# Tuning a helical minibinder against a DUF1573 protein

The target is a DUF1573 domain-containing protein from Bacteroidia, and the sequence used here may cover just one domain of it. The site is a group of loops in which hydrophobic residues lie among charged ones. The binder is a 66-residue miniprotein that faces these loops with helix 2, helix 3 and the loop between them.

Target sequence: MKKIIIAAIFMLGIISLNAQDKNTSSEVVAKKNGPEIKFKTTTHDYGEIYLHSDGTYRFEFTNEGNEPLILKKPRSSCGCTVPSWPKEPILPGETNEIKVTYNTHKAGSFNKSVTVYSNSKTVILRIKGKVVPKPEEALPEKPTSMGSAPLNDKK

Starting binder: SSDDDREEIYKRLLELEKRLKKDPGRDRLEELLKELSSIWNQMDGDDEEIFELVIEILRAFAAVRR

Computed backbone of the complex, before any changes:
């Protein structure tokens, strides 16, 4: 039960002795005590998204440990990212999510991070992409300003 | 003040921990977790000392469930 683990985990010892799959199969379910936060993904690339579109992505995670997981208030790298996070304890085996929203009011590339603190390891989430104008242009101009009548509105 | 509010929250968490350790009423475990969450939410998730106490309580929950 020596948890000096380490490294061993990815060192030659693990490689050679583990024959990789063997040790995994037998001991995989035996975890040390504690919460263990595990995200399905930690980076989301929106690709190109339109101005004023919904810039929300939900980062799903599971508590793969054997004790309740609790989060602290996350921190984002920029005020244009607004994390939403569960405040209740996440019990062993339960899945939950952190909602991250990027404000798409300004065109351009972005790469933002959210740091997730808990009684497990710290995790950095990233969102990236590029906000572009919609292909269809602006709205039709105002008829009164130009045309209909004799520019009665214009000077 | 905010220090007084923190002190009150700390006392409530200590009382919760005592109830958990003295009364093994497992049928009330869900209610105790809701109470813990309610108390923790008053700190807006942003106080280290309270967080450490919350972690201790959660560890006691795990021990009771075993």
């Amino acid at each position: 039960m020596k948890k000096i683990i380490i490294a061993a985990i990815f060192m030659l010892g693990i490689i050679s002795l583990n024959a990789q799959d063997k040790n995994t199969s037998s001991e995989v379910v035996a975890k040390k005590n504690g919460p263990e936060i595990k995200f399905k993904t930690t980076t989301h690339d929106y690709g190109e998204i339109y101005l004023h579109s919904d810039g929300t992505y939900r980062f799903e995670f599971t508590n793969e440990g054997n004790e309740p997981l609790i989060l602290k208030k996350p921190r984002s790298s920029c005020g244009c990212t607004v994390p939403s996070w569960p405040k209740e304890p996440i019990l062993p085996g339960e899945t939950n999510e952190i909602k991250v929203t990027y404000n798409t009011h300004k065109a351009g590339s972005f790469n933002k991070s959210v740091t997730v603190y808990s009684n497990s390891k710290t995790v950095i989430l990233r969102i990236k992409g590029k906000v572009v104008p919609k292909p269809e242009e602006a709205l039709p101009e105002k008829p009164t300003s130009m045309g209909s009548a004799p520019l009665n509105d214009k000077k | 003040s905010s220090d007084d509010d923190r002190e009150e929250i700390y006392k409530r968490l200590l009382e919760l921990e005592k109830r958990l350790k003295k009364d093994p009423g497992r049928d009330r475990l869900e209610e105790l977790l809701k109470e813990l969450s309610s108390i923790w939410n008053q700190m807006d998730g942003d106080d280290e000392e309270i967080f450490e106490l919350v972690i201790e309580i959660l560890r006691a929950f795990a021990a009771v469930r075993r």

All structures and binding outcomes here are computed, and none has been measured. Each mutant is built on and compared with the baseline, meaning the best design up to that point.

## Helix 3 and the connecting loop

The first mutant is D44K/I55L. Binder Asp44, in the connecting loop, forms a salt bridge with target Lys73, while Ile55 of helix 3 rests against target Asn119. The pair is predicted to weaken binding greatly, and no reliable complex emerges. Placing a lysine opposite another lysine plausibly turns attraction into repulsion, but the altered branching at position 55 may also matter.

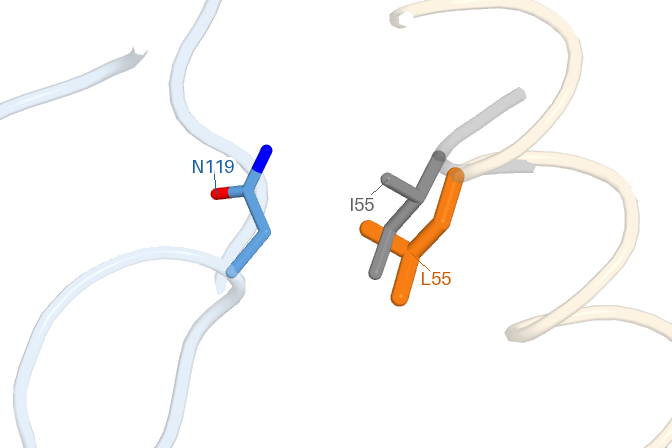
I55L beside target Asn119, with the old side chain in gray, the new one in orange and the target in blue. Throughout, dashed lines are the polar contacts of just the one model drawn; the text follows the consensus of the predictions, so the two can differ.

D44E/L58M lengthens that same acidic side chain and replaces binder Leu58, which sits against target Pro68, Ile70 and Pro89. This mutant ranks far worse, with no dependable binding geometry. Preserving charge and hydrophobicity is evidently insufficient, although the pair cannot tell us which replacement is responsible.

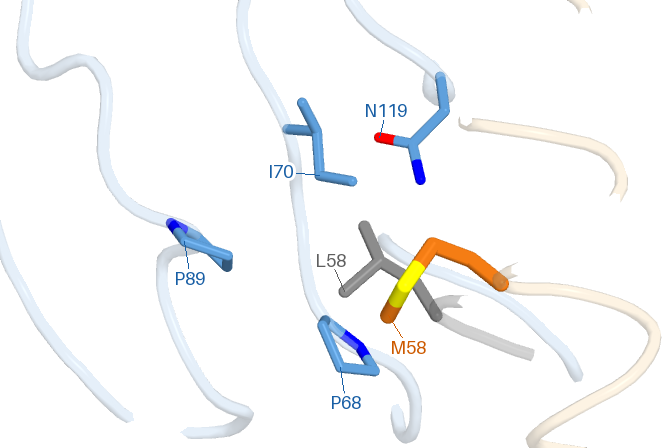
The L58M replacement of D44E/L58M, with target Pro68, Ile70, Pro89 and Asn119.

Next comes L58M alone, facing the same proline and isoleucine patch. It too is predicted to be severely damaging, and the binder's placement is uncertain. Methionine could therefore account for the previous result without Glu44. The likely reason is shape: branched leucine fits the patch in a way that a longer, more flexible chain does not.

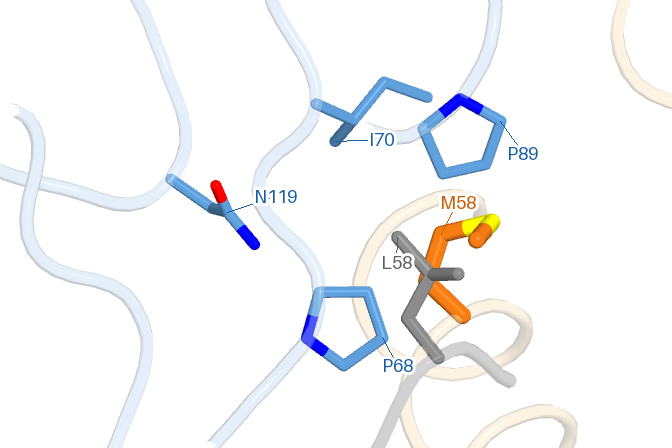
L58M alone, with target Pro68, Ile70, Pro89 and Asn119.

## The faces of helices 2 and 3

S37G/F61L changes both binder helices. Ser37 in helix 2 contacts target Glu88, whereas Phe61 in helix 3 has no consistent partner. The combination is predicted to strengthen binding and becomes the baseline. Gly37 only grazes target Lys87, Glu88 and Pro89, and Leu61 makes no lasting contact. However, binder Trp40 gains a hydrogen bond to the backbone of target Leu71 and a contact with Lys87. Removing the serine side chain may let helix 2 settle closer, though neither replacement is tested separately.

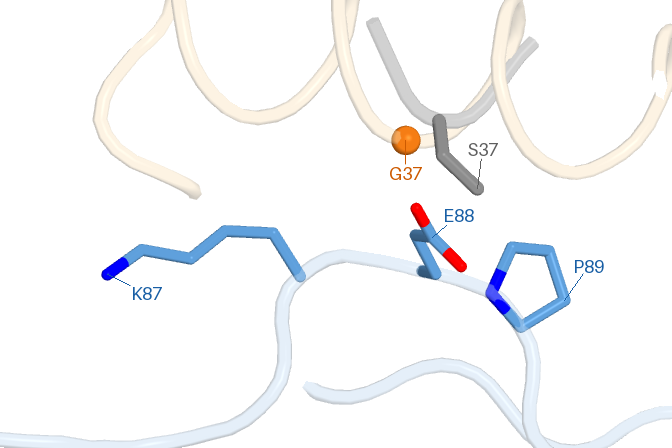
S37G opposite target Lys87, Glu88 and Pro89.

In G45S/F51M, the binder's loop glycine, which shares a backbone hydrogen bond with target Lys73, becomes serine. Phe51 of helix 3, nestled among target Ile70, Lys72, Ser118 and Asn119, becomes methionine. The result is expected to be a much weaker binder and has no convincing docked arrangement. Losing the broad aromatic ring, restricting the loop's backbone, or both could explain it.

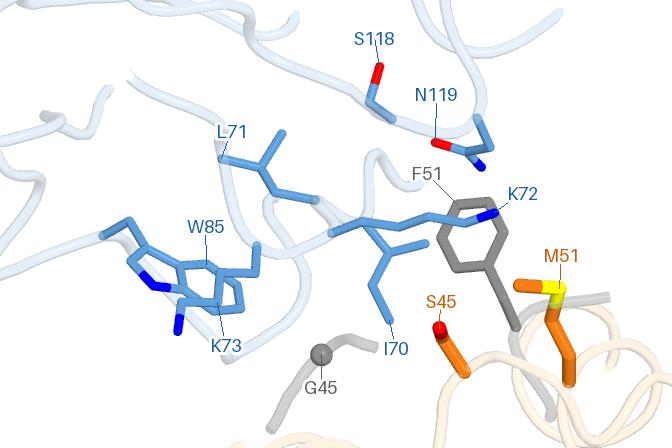
G45S/F51M with nearby target residues, including Ile70, Lys72, Lys73, Ser118 and Asn119.

K34R/F51K replaces the same phenylalanine along with binder Lys34, which brushes target Glu88 from helix 2. Predicted binding diminishes sharply, and the new contacts cannot be assigned with confidence. I suspect Lys51, because it would put a positive charge beside target Lys72 and hydrophobic Ile70.

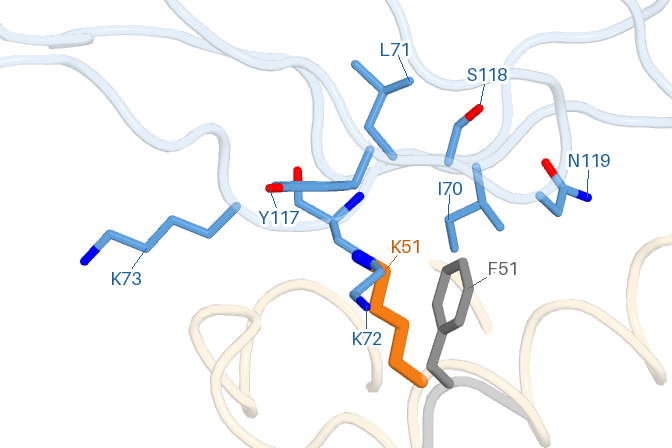
F51K among target residues including Ile70, Lys72, Ser118 and Asn119.

Both replacements in E48Q/F51L lie on helix 3, where Glu48 forms a salt bridge with target Lys72 and Phe51 leans on that same lysine. The mutant ranks far below the baseline, again without a trustworthy complex. Glutamine lacks the charge and leucine lacks the flat ring, so either could loosen this region.

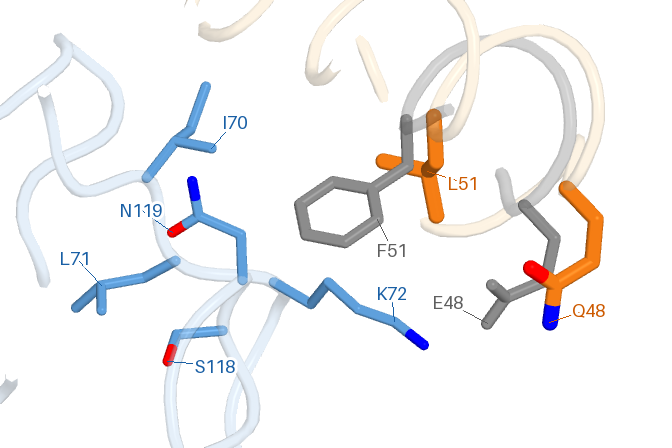
E48Q/F51L with target Ile70, Leu71, Lys72, Ser118 and Asn119.

## The C-terminus and the edge of helix 2

R66V replaces the binder's terminal arginine, which pairs with target Glu67 in the baseline. It is predicted to weaken binding. Valine finds no stable contact, suggesting that the salt bridge contributes even from the end of the chain.

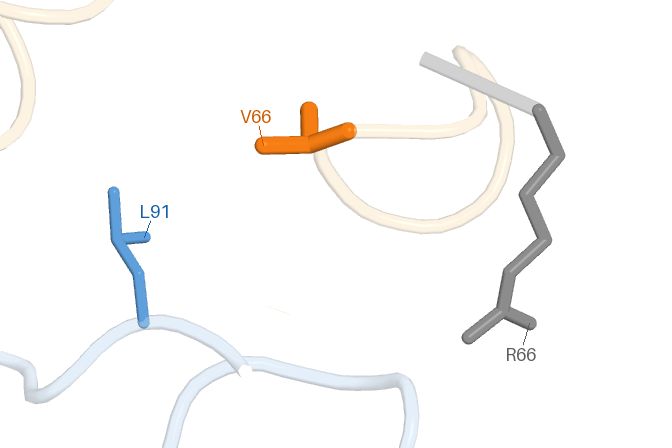
R66V shown with target Leu91.

L36A shortens a helix 2 leucine that only skims target Pro89. This single replacement is predicted to be highly damaging. Ala36 has no persistent target contact, while binder Asp44 picks up a salt bridge to target Lys87. Those changes do not explain so large an effect; perhaps Leu36 also supports the binder's own helix packing.

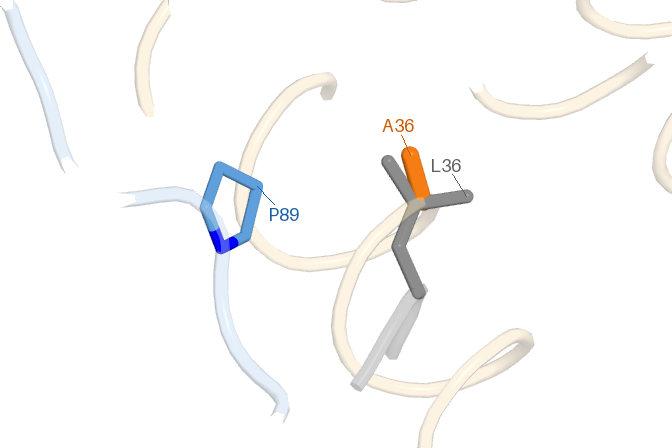
L36A next to target Pro89.

## Along the two helices

K34P/E48Q alters binder Lys34, in light contact with target Glu88, and binder Glu48, the partner of target Lys72. A much weaker binder is expected, and its position on the target is unresolved. Proline may disrupt helix 2, and glutamine cannot preserve the salt bridge, but their effects cannot be separated.

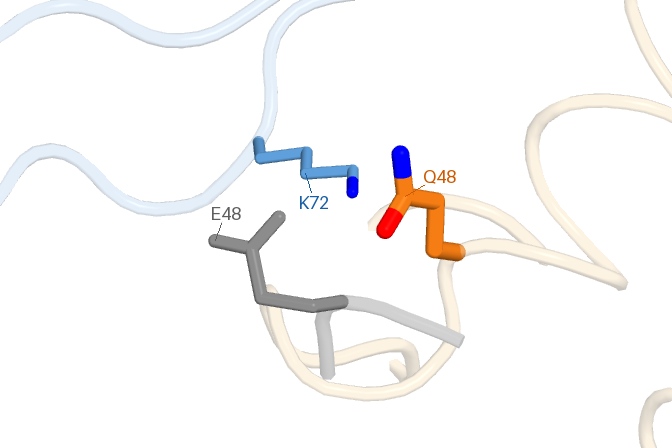
E48Q beside target Lys72.

With I55F, an aromatic ring replaces the helix 3 isoleucine lying against target Asn119. The mutant ranks far worse. Phe55 still touches Asn119, so the contacts offer no clear explanation. The ring may simply be too bulky for this spot.

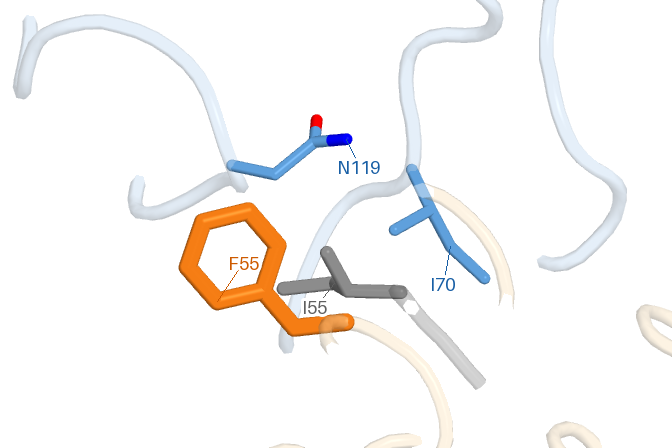
I55F with target Ile70 and Asn119.

L29I/D44Y changes binder Leu29, which just reaches target Leu91 from helix 2, and the loop aspartate paired with target Lys73. Together they are predicted to diminish binding. Ile29 has no regular partner, and Tyr44 only brushes target Lys73 and Trp85. Losing the salt bridge is a plausible cause, though position 29 may contribute.

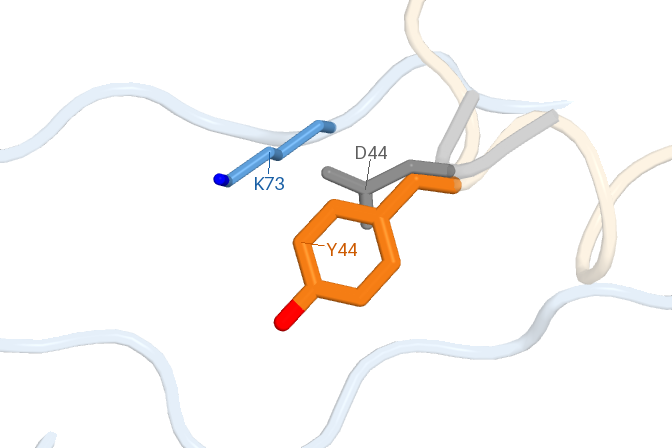
D44Y beside target Lys73.

## Around the target's prolines

L61Y revisits a helix 3 position where leucine makes no sustained target contact. The replacement is predicted to boost binding and is carried forward. Tyr61 now lies against target Pro68, and aromatic rings often pair well with proline. Yet the original phenylalanine lacked this contact, so the ring alone is an incomplete explanation. The hydroxyl, or the presence of binder Gly37, may help position it.

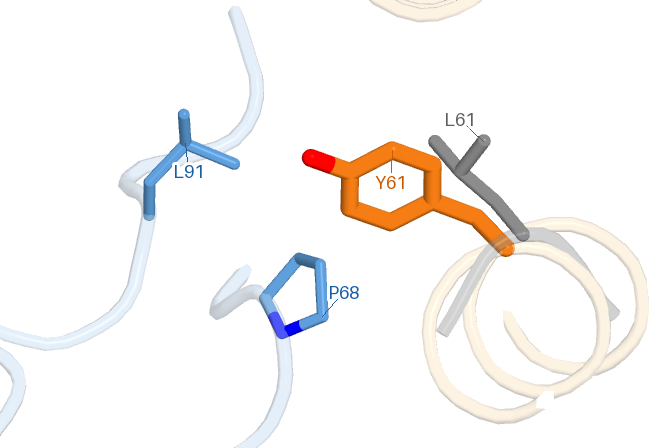
L61Y with target Pro68 and Leu91.

L33F/N41D modifies helix 2, where Leu33 touches target Leu91 and Asn41 touches target Lys87. This pair is predicted to be advantageous, and both replacements join the baseline. Phe33 spans target Pro89 and Leu91, while Asp41 keeps the Lys87 contact and adds a salt bridge. Broader hydrophobic coverage and better charge matching are both reasonable explanations, with their shares unknown.

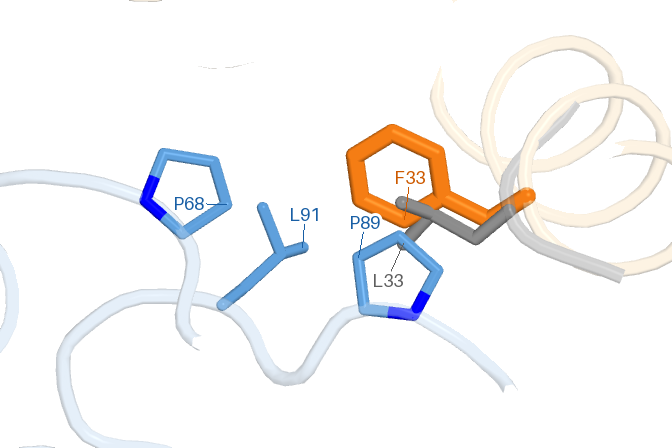
L33F with target Pro68, Pro89 and Leu91.

## The connecting loop and its neighbors

W40Y/G45Q replaces binder Trp40, which contacts target Ile70, Lys72 and Lys87 and hydrogen bonds to the Leu71 backbone. It also replaces binder Gly45, the backbone partner of target Lys73. Binding is predicted to weaken substantially. Tyr40 retains only the Ile70 contact and the hydrogen bond, while Gln45 loses its backbone bond and merely grazes target Leu71 through Lys73. The salt bridges from binder Asp41 and Asp44 disappear too. A smaller ring and a bulkier loop residue may together unsettle this whole stretch.

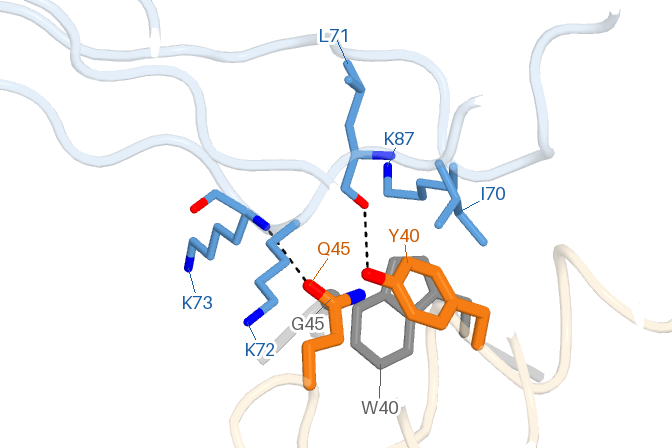
W40Y/G45Q with target Ile70, Leu71, Lys72, Lys73 and Lys87.

D44I/L58K puts isoleucine in place of the binder aspartate paired with target Lys73, and lysine in place of the leucine covering target Pro68, Ile70 and Pro89. It ranks much worse and yields no credible bound structure. Both replacements look chemically mismatched, with a hydrophobic group facing a charge and a charge facing a hydrophobic patch.

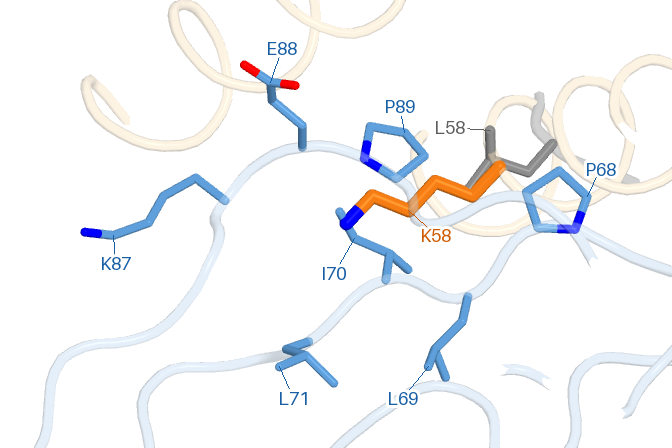
L58K among target residues including Pro68, Ile70 and Pro89.

In G45V/E52L, valine replaces the binder glycine bonded to target Lys73, and leucine replaces a helix 3 glutamate with no steady partner on the target. The mutant is expected to be a far weaker binder, and its docking is uncertain. A beta-branched residue may resist the loop shape that glycine allows, although position 45 is never changed alone.

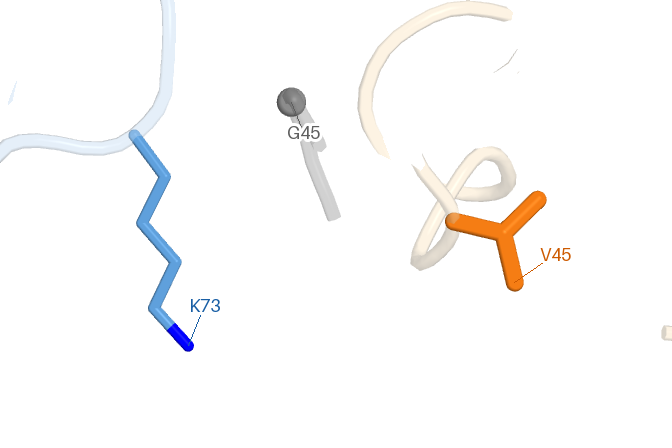
G45V beside target Lys73.

D46E adds a methylene to binder Asp46, a loop residue that forms a salt bridge with target Arg75. It is predicted to be tolerated, ranking about the same, so the baseline keeps aspartate. Glu46 pairs with target Lys73 instead, and binder Asp44 loses its close packing against that lysine. Trading one basic partner for another appears roughly neutral.

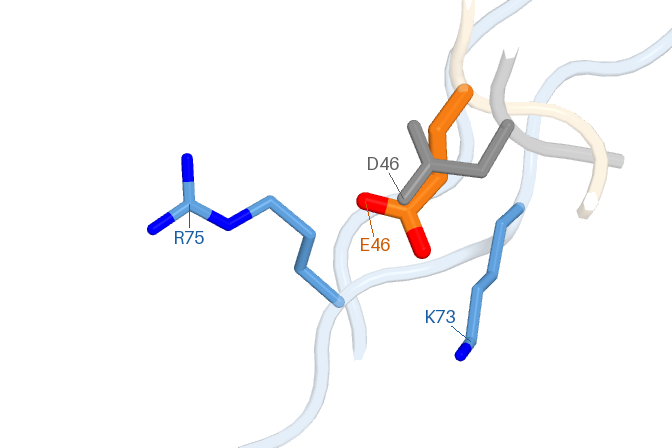
D46E with target Lys73 and Arg75.

## Helix 2 and the C-terminus

F33Q/R66P replaces binder Phe33, which covers target Pro89 and Leu91, and binder Arg66, which touches target Asn33 and pairs with Glu67. The combination is predicted to diminish binding greatly. Gln33 still meets Leu91 and hydrogen bonds to the Pro89 backbone, but Pro66 has no lasting contact. The binder shifts: its Arg59 gains a salt bridge to target Glu67, while its Lys34, Tyr61 and Ala62 lose their contacts with target Glu88, Pro68 and Glu67, respectively. The new polar interactions apparently cannot make up for what is lost.

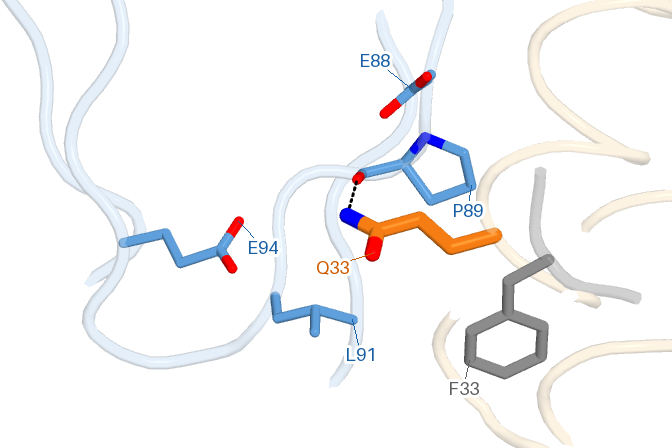
F33Q with target Glu88, Pro89, Leu91 and Glu94.

## The interface as a whole

The best design carries L33F/S37G/N41D/F61Y relative to the start, with position 61 passing through leucine on the way. It ranks far better than the starting binder, and its complex is predicted with confidence.

Final binder: SSDDDREEIYKRLLELEKRLKKDPGRDRLEELFKELGSIWDQMDGDDEEIFELVIEILRAYAAVRR

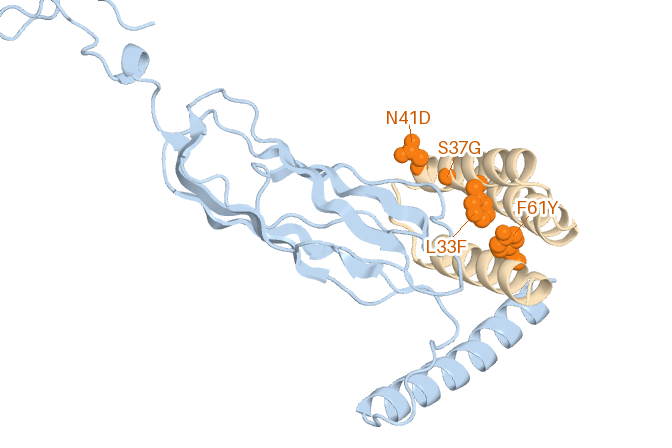
The final complex, with the target in pale blue, the binder in pale orange and side chains that differ from the start as orange spheres.

The predictions favor a closely fitted hydrophobic center over target Pro68, Ile70, Pro89 and Leu91. Binder Trp40, Phe51, Val54 and Leu58 gather around Ile70, with Trp40 also donating a hydrogen bond to the target backbone. Binder Phe33 and Tyr61 extend aromatic coverage over the prolines. Single replacements support keeping leucine at binder positions 36 and 58, isoleucine at 55 and tyrosine at 61. The case for Phe33, Trp40 and Phe51 rests on paired replacements and modelled contacts.

Around that center, the predictions favor complementary charges. Binder Asp41, Asp44, Asp46 and Glu48 meet target Lys87, Lys73, Arg75 and Lys72, respectively, and binder Arg66 meets target Glu67. Position 46 accepts either acidic residue. Glycine appears to suit binder positions 37 and 45, where the backbone approaches the target, though neither is tested in isolation.

The predictions argue against putting charges into the hydrophobic center, removing the surrounding salt bridges or crowding the loop glycine. They also discourage treating hydrophobic residues as interchangeable, since methionine at binder position 58, phenylalanine at 55 and alanine at 36 are each predicted to weaken binding greatly.